The target is RPB7 from Enterocytozoonidae.

Target sequence: MFMKKVFTQVVNLSPQYIGANMHGLVRQYLIENVEGTCSPHGFTITVVDVRSISEGAIMLNGYTKFRIEYEALVLNPVRGEVVEAPIVSANKMGYFASVGPLSIFISTYQIPAELQNTLAANDTVRLRIIGTKADSEKIYAIGTLKDECLGAVV

Starting minibinder: GSIYLIRIRVKDADGEIVLIVYESEIDENDPDAYLPVEWLNVTAMKGNEPVTVNVAALKDENGKLQGFLVVLPSGQMVPKSKDDSDVTLIRQ

Folding the sequences together gives this model.
Amino acid sequence: MFMKKVFTQVVNLSPQYIGANMHGLVRQYLIENVEGTCSPHGFTITVVDVRSISEGAIMLNGYTKFRIEYEALVLNPVRGEVVEAPIVSANKMGYFASVGPLSIFISTYQIPAELQNTLAANDTVRLRIIGTKADSEKIYAIGTLKDECLGAVV
Amino acid sequence: GSIYLIRIRVKDADGEIVLIVYESEIDENDPDAYLPVEWLNVTAMKGNEPVTVNVAALKDENGKLQGFLVVLPSGQMVPKSKDDSDVTLIRQ
């Protein structure tokens, strides 16, 4: 679900970024360009640290190419994972839960009969993820309560 | 089994989105129907403009289709029962 990962990003910076505050400008650039986006490694929540910045390579257009190694907190839901999440809302078709930026839907068809109508908004449920989907800036899942030890958490 | 076109109507803040899902992309009679839900990227129409939405089939414990979860470009998730008036099964 949540994990810190190290990434490498190649960036092309204009000459105005070259100077004494380059580390701070690079961090701001990364924040503006990676936070709140999805990659094959998940949804990037925040840049934790800029670990290294390479020596620059001057390009023909006058920009400087850098290789930047950074650490970020990512959210990557995995099918089969058991998670605990608060119920945000409900309708006749099921329950909506969330884990940070992850939106989770639990249909009534994934709720065992003994648990039907026992759940409410603000309850925390233990669910298994049975499907995940990511767009460029959004991440979603579908969950089930049809397994041993799933349902409301006290 | 029979092949259906499934028309789903969903409203967002400034219009109605209409999408078509082919039943062949939803296998309710597969013995492995208990496998995780598969998402479909569907090109839908909002008026005359194409939009892409994500759709998941909502199945019961026997793997039978019961409804859909439509995820709008805004990120809003809209569940629809197969028996909803906005869902039309068209047998071919």

All structures and binding effects described here came from computational prediction, not from experiments.

## Mutant 1: W39T

The binder's loop residue Trp39 lay against the target's Thr132, Lys133 and Ile142 and hydrogen-bonded to the Thr132 backbone. The W39T mutant was predicted to be a weaker binder than the baseline, the starting design, and was dropped. Threonine made no stable contact, probably being too short to replace the ring.

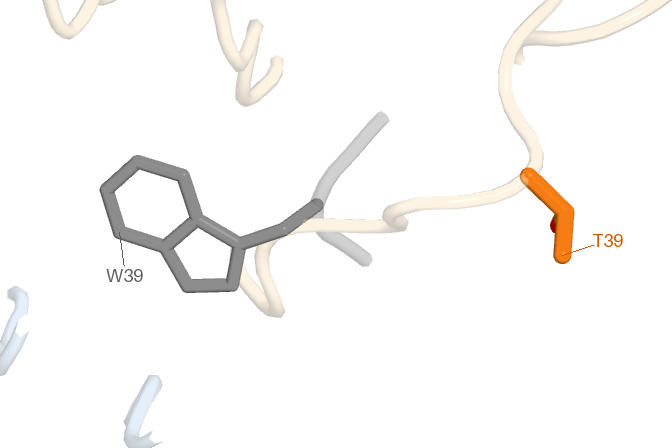
W39T, with the old binder overlaid on the new pose, the old side chain gray and the new one orange; no target residue (blue in close-ups) is near enough to show. The close-ups each come from a single predicted structure, whose polar contacts are dashed; a bond that most other predictions lack is treated as absent in the text.

## Mutant 2: E61L and P79S

The binder's Glu61, in a loop, formed a salt bridge with the target's Lys146, while its strand residue Pro79 touched the target's Met93, Phe96 and Phe105. Carrying E61L and P79S, the binder was essentially unchanged in predicted binding, so neither was kept. Leu61 met the target's Gln110, Pro112 and Lys146 and made backbone hydrogen bonds. Ser79 lost both phenylalanines but hydrogen-bonded to the target's Asn91. Gains and losses may have cancelled.

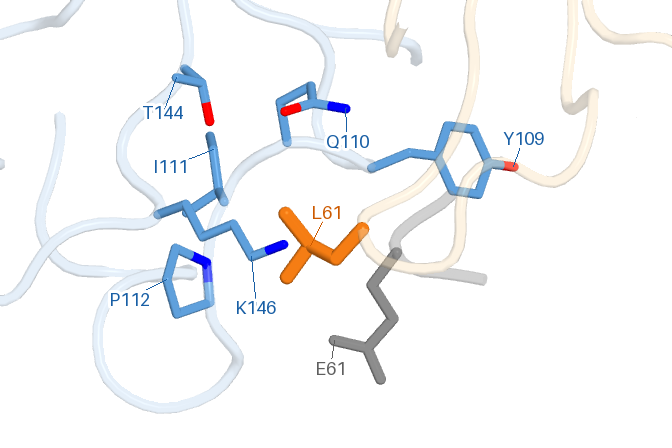
E61L with the target's Tyr109, Gln110, Pro112 and Lys146.

## Mutant 3: M77F

The binder's Met77 extended from a strand onto the target's Phe96, Ser103, Phe105 and Tyr140. After M77F, the modelled binder held on more loosely than the baseline, which stayed in place. Phenylalanine retained those partners and added the target's Ile104, although the binder's Pro36 lost touch with the target's Ile130. A rigid ring may fit this patch less comfortably than flexible methionine.

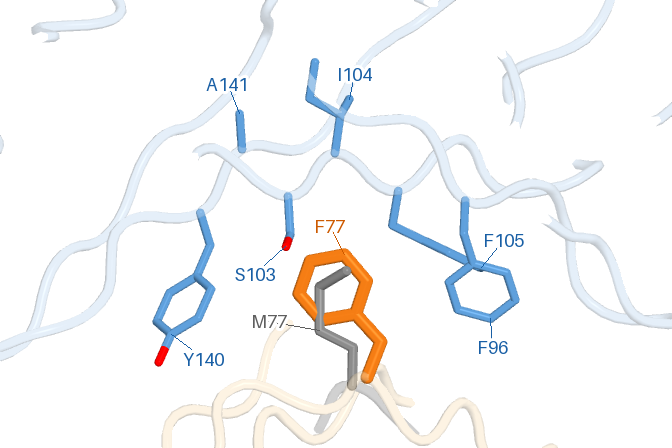
M77F with the target's Phe96, Ser103, Ile104, Phe105 and Tyr140.

## Mutant 4: W39Q and L69M

W39Q replaced the tryptophan lying on the target's Thr132, Lys133 and Ile142, and L69M replaced a strand leucine touching the target's Phe105 and Ile142. The complex was predicted to form far less readily, and the pair was discarded. No reliable pose emerged. Losing the ring plausibly contributed, given W39T, but the two effects could not be separated.

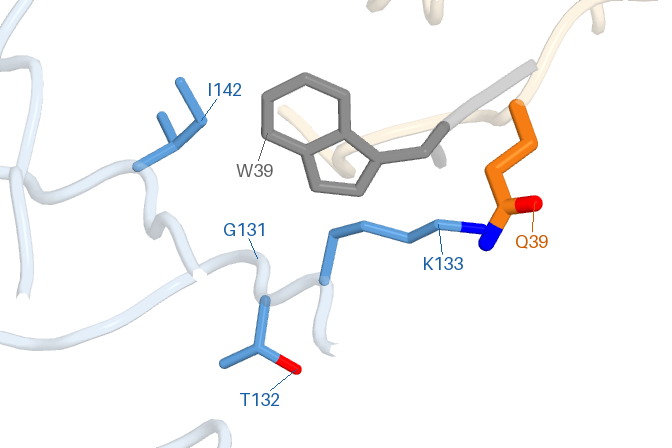
W39Q with the target's Gly131, Thr132, Lys133 and Ile142.

## Mutant 5: D60I

The binder's loop residue Asp60 rested against the target's Tyr109. D60I made the binder bind far worse in the prediction and was rejected. Its placement on the target became uncertain, so contacts offered no explanation. Aspartate often stabilizes turns, and a branched, nonpolar side chain may have disturbed this one.

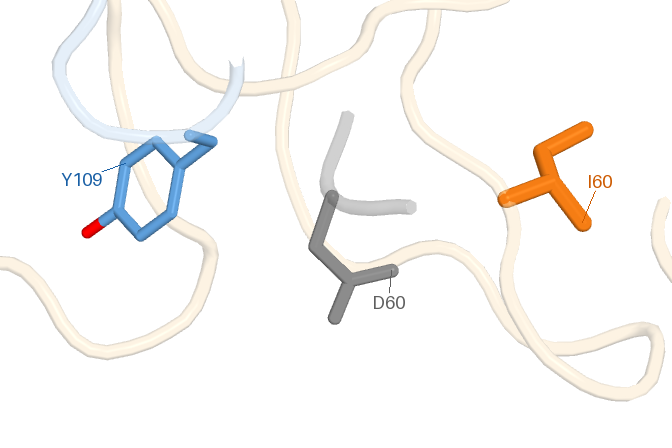
D60I beside the target's Tyr109, with the mutant overlaid on the earlier pose.

## Mutant 6: Q66H

From a strand, the binder's Gln66 also touched the target's Tyr109. Q66H probably made no real difference to predicted binding, and the baseline was retained. Histidine preserved the contact, although the binder's Asp60 lost its own. The site appeared to accept another polar side chain of similar size.

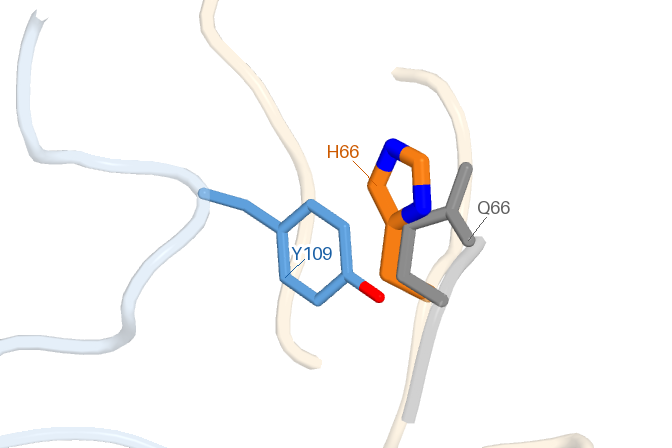
Q66H with the target's Tyr109.

## Mutant 7: E61R

E61R reversed the charge of the binder glutamate paired with the target's Lys146. This mutant was a weaker predicted binder than the baseline and was set aside. Arginine put a positive charge near the lysine. Since leucine had been tolerated here alongside P79S, repulsion was a likelier cause than loss of the salt bridge alone.

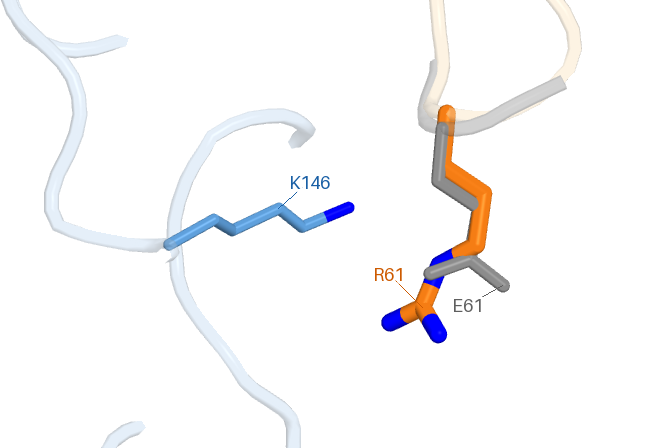
E61R with the target's Lys146.

## Mutant 8: Q66L and K80I

The binder's Gln66 contacted the target's Tyr109, whereas its strand residue Lys80 only grazed the target's Met93. With Q66L and K80I, modelled binding was severely impaired, and neither was carried forward. There was no trustworthy pose to interpret. Both substitutions made polar positions hydrophobic, but either or both could have been responsible.

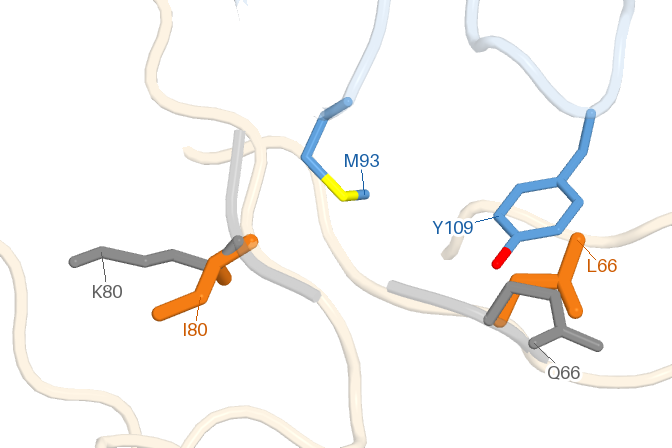
Q66L and K80I with the target's Tyr109 and Met93.

## Mutant 9: W39F and N41D

The binder's Trp39 covered the target's Thr132, Lys133 and Ile142, and nearby Asn41, on a binder strand, just brushed that lysine. After W39F and N41D, the binder was expected to hold on more tightly, and this mutant became the baseline.

Phe39 gave up the hydrogen bond but kept all three packing partners and added the target's Tyr140. Asp41 formed a salt bridge with the target's Lys133, and the binder's Tyr34 reached the target's Gln110. A better-seated ring and a complementary charge could both have helped, but neither was tried alone.

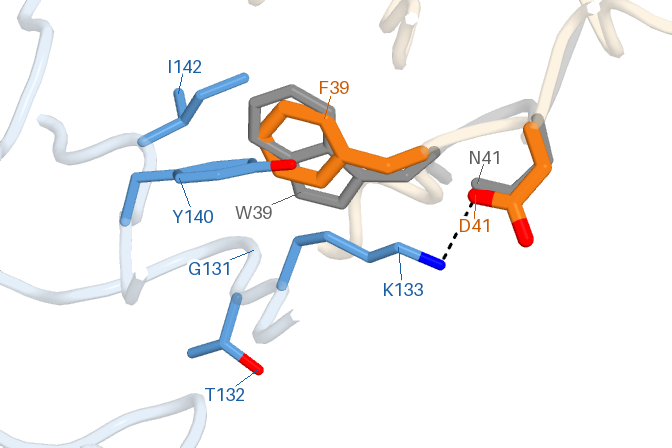
W39F and N41D with the target's Thr132, Lys133, Tyr140 and Ile142.

## Mutant 10: P36E

In the new baseline, the binder's loop residue Pro36 made only glancing contact with the target's Arg79 and Ile130. Upon P36E, the complex was predicted to form more readily, so the substitution joined the baseline. Glu36 settled against the target's Arg79, and the binder's Tyr34 gained a backbone hydrogen bond with the target's Gln110. Glutamate made no salt bridge, but its charge may have suited the arginine, and removing proline may have let the loop adjust.

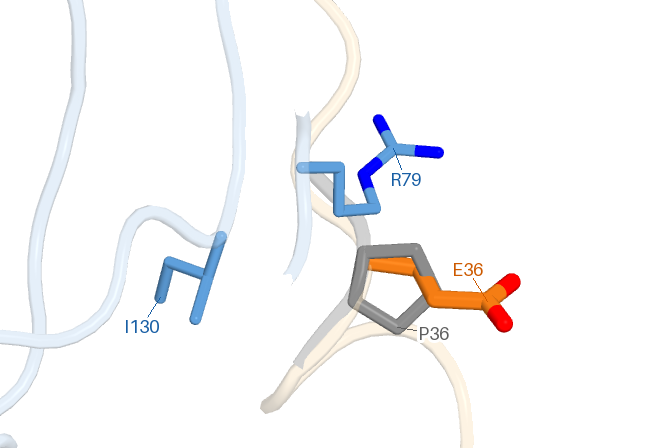
P36E with the target's Arg79 and Ile130.

## Mutant 11: F39Q and N54I

The binder's Phe39 lay on the target's Thr132, Lys133, Tyr140 and Ile142. Its strand residue Asn54 touched the same lysine and hydrogen-bonded to the tyrosine. F39Q with N54I made predicted binding much worse, and both were dropped. Gln39 kept only the target's Lys133, while Ile54 touched only its Tyr140, without the hydrogen bond. The binder's Tyr34 and Val37 also lost contacts, suggesting that the disruption spread.

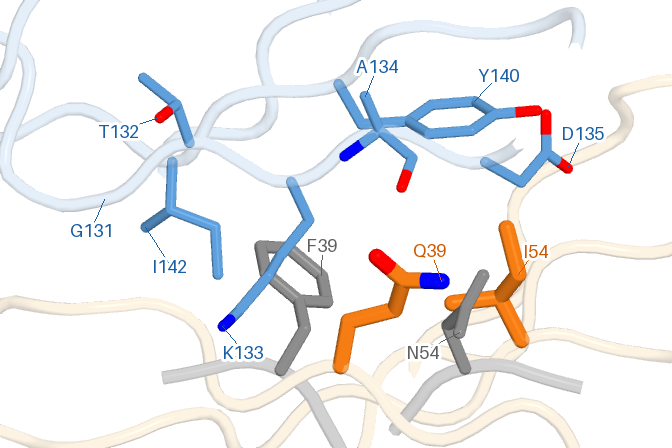
F39Q and N54I with the target's Thr132, Lys133, Tyr140 and Ile142.

## Mutant 12: F39Y

F39Y added a hydroxyl to the binder ring seated among the target's Thr132, Lys133, Tyr140 and Ile142. It probably impaired binding greatly, according to the prediction, and was not kept. Tyrosine touched the target's Gly131 but lost Tyr140, and the binder's Glu36 and Val37 lost their contacts with the target's Arg79. The hydroxyl may have been hard to accommodate at the ring's tip, shifting the loop.

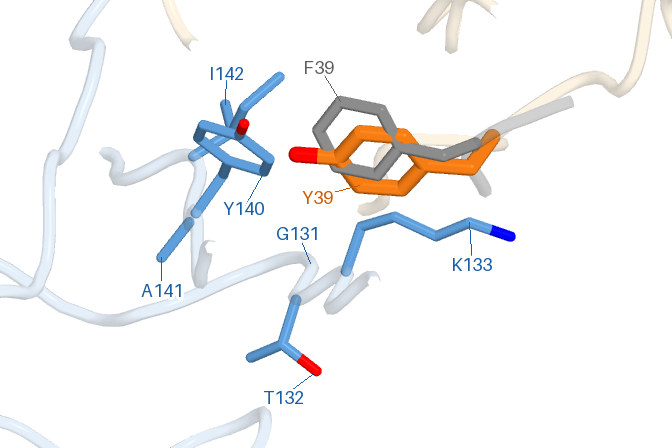
F39Y with the target's Gly131, Thr132, Lys133, Tyr140 and Ile142.

## Mutant 13: L35K and E61K

The binder's helix residue Leu35 skimmed the target's Ile130, and its Glu61 paired with the target's Lys146. The L35K and E61K mutant was computed to be a weaker binder, leaving the baseline unchanged. Lys35 remained peripheral, while Lys61 lost the salt bridge and scarcely met the target's lysine. This echoed E61R, although L35K may have contributed.

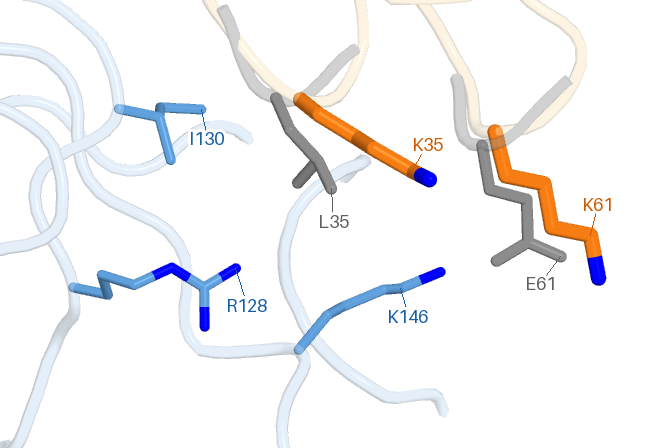
L35K and E61K with the target's Arg128, Ile130 and Lys146.

## Mutant 14: F39T and K59R

The binder's Phe39 occupied the patch around the target's Thr132 and Ile142, while its strand residue Lys59 lightly touched the target's Tyr109 and Gln110. Carrying F39T and K59R, the binder was greatly impaired in predicted binding, and the pair was rejected. Arg59 made a backbone hydrogen bond with the target's Gln110, but Thr39 merely grazed the target's Lys133, and the binder's Glu36 and Val37 let go of the target's Arg79. Given W39T, the missing ring was the likelier cause.

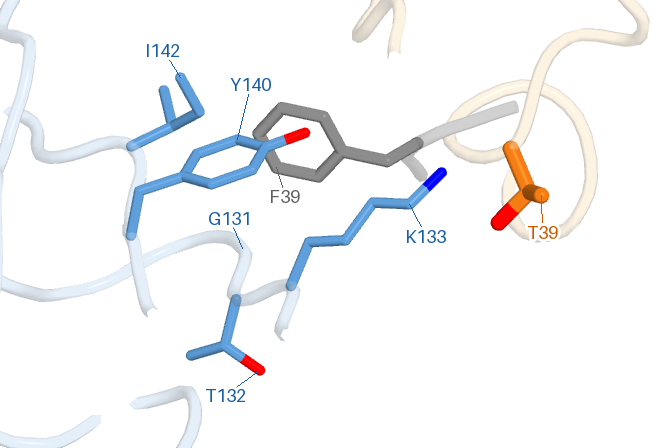
F39T with the target's Thr132, Lys133, Tyr140 and Ile142.

## Mutant 15: E61F

E61F put an aromatic ring in place of the binder glutamate that bridged to the target's Lys146. The modelled binder held on about as tightly as the baseline, so glutamate stayed. Phe61 spread across the target's Gln110, Ile111, Pro112 and Lys146. As with leucine, added packing may have offset the lost charge pair.

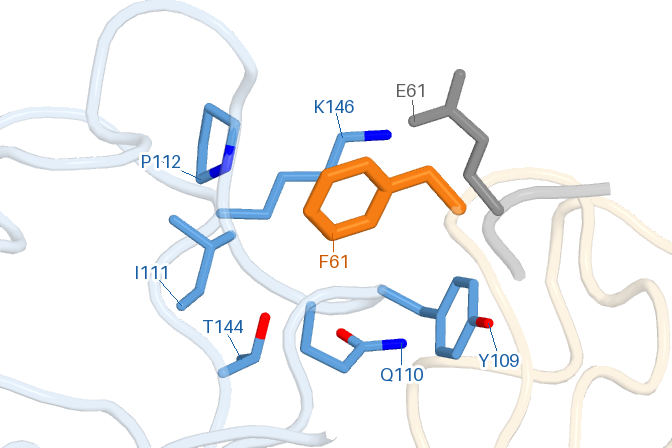
E61F with the target's Gln110, Ile111, Pro112 and Lys146.

## Mutant 16: M77A

The binder's Met77 spanned the target's Phe96, Ser103, Phe105 and Tyr140. Upon M77A, the complex was predicted to form less readily, and the substitution was discarded. Alanine reached only the target's Phe96, and a new salt bridge between the binder's Asp84 and the target's Lys92 apparently did not compensate. Together with M77F, this suggested that the site needed both reach and flexibility.

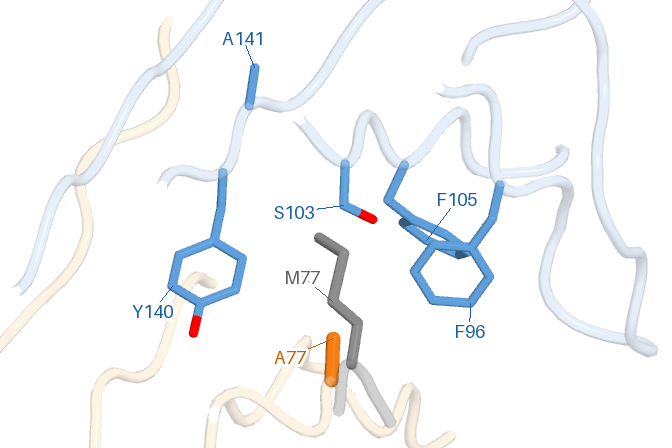
M77A with the target's Phe96, Ser103, Phe105 and Tyr140.

## The resulting design

The best design was mutant 10, carrying P36E, W39F and N41D, and it was predicted to bind far better than the starting minibinder.

Final sequence: GSIYLIRIRVKDADGEIVLIVYESEIDENDPDAYLEVEFLDVTAMKGNEPVTVNVAALKDENGKLQGFLVVLPSGQMVPKSKDDSDVTLIRQ

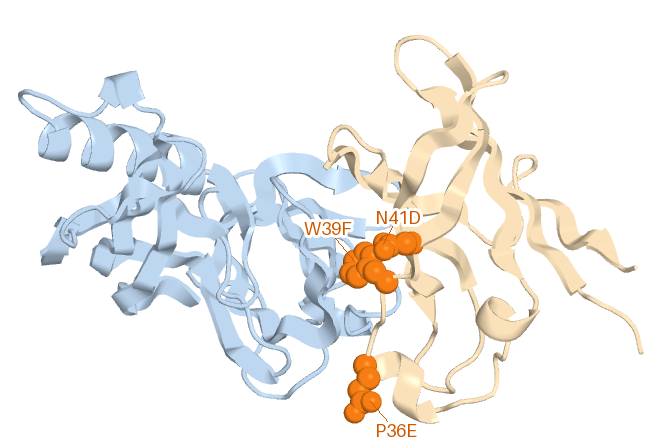
The final complex, with the target pale blue, the binder pale orange and the substituted side chains as orange spheres.

## What the predictions favored

The modelled interface rested on nonpolar packing against the target's strands. Binder position 39 favored a ring over the target's Thr132, Lys133, Tyr140 and Ile142, with phenylalanine in the best design. Position 77 favored methionine over phenylalanine or alanine. The binder's Val37, Leu58, Leu69, Val71 and Pro79 supplied further packing, though none was varied alone.

Around this core, the predictions favored acidic binder residues facing basic target residues: Glu36 and the unchanged Glu38 at Arg79, Asp41 at Lys133, and Glu61 at Lys146. Position 61 also tolerated a large nonpolar side chain. Near the target's Tyr109, they supported keeping the binder's Asp60 and a polar glutamine or histidine at 66.

The predictions disfavored threonine, glutamine or tyrosine at binder position 39, isoleucine at 60 and positive charge at 61. Paired substitutions also cast doubt on hydrophobic replacements at 54, 66 and 80.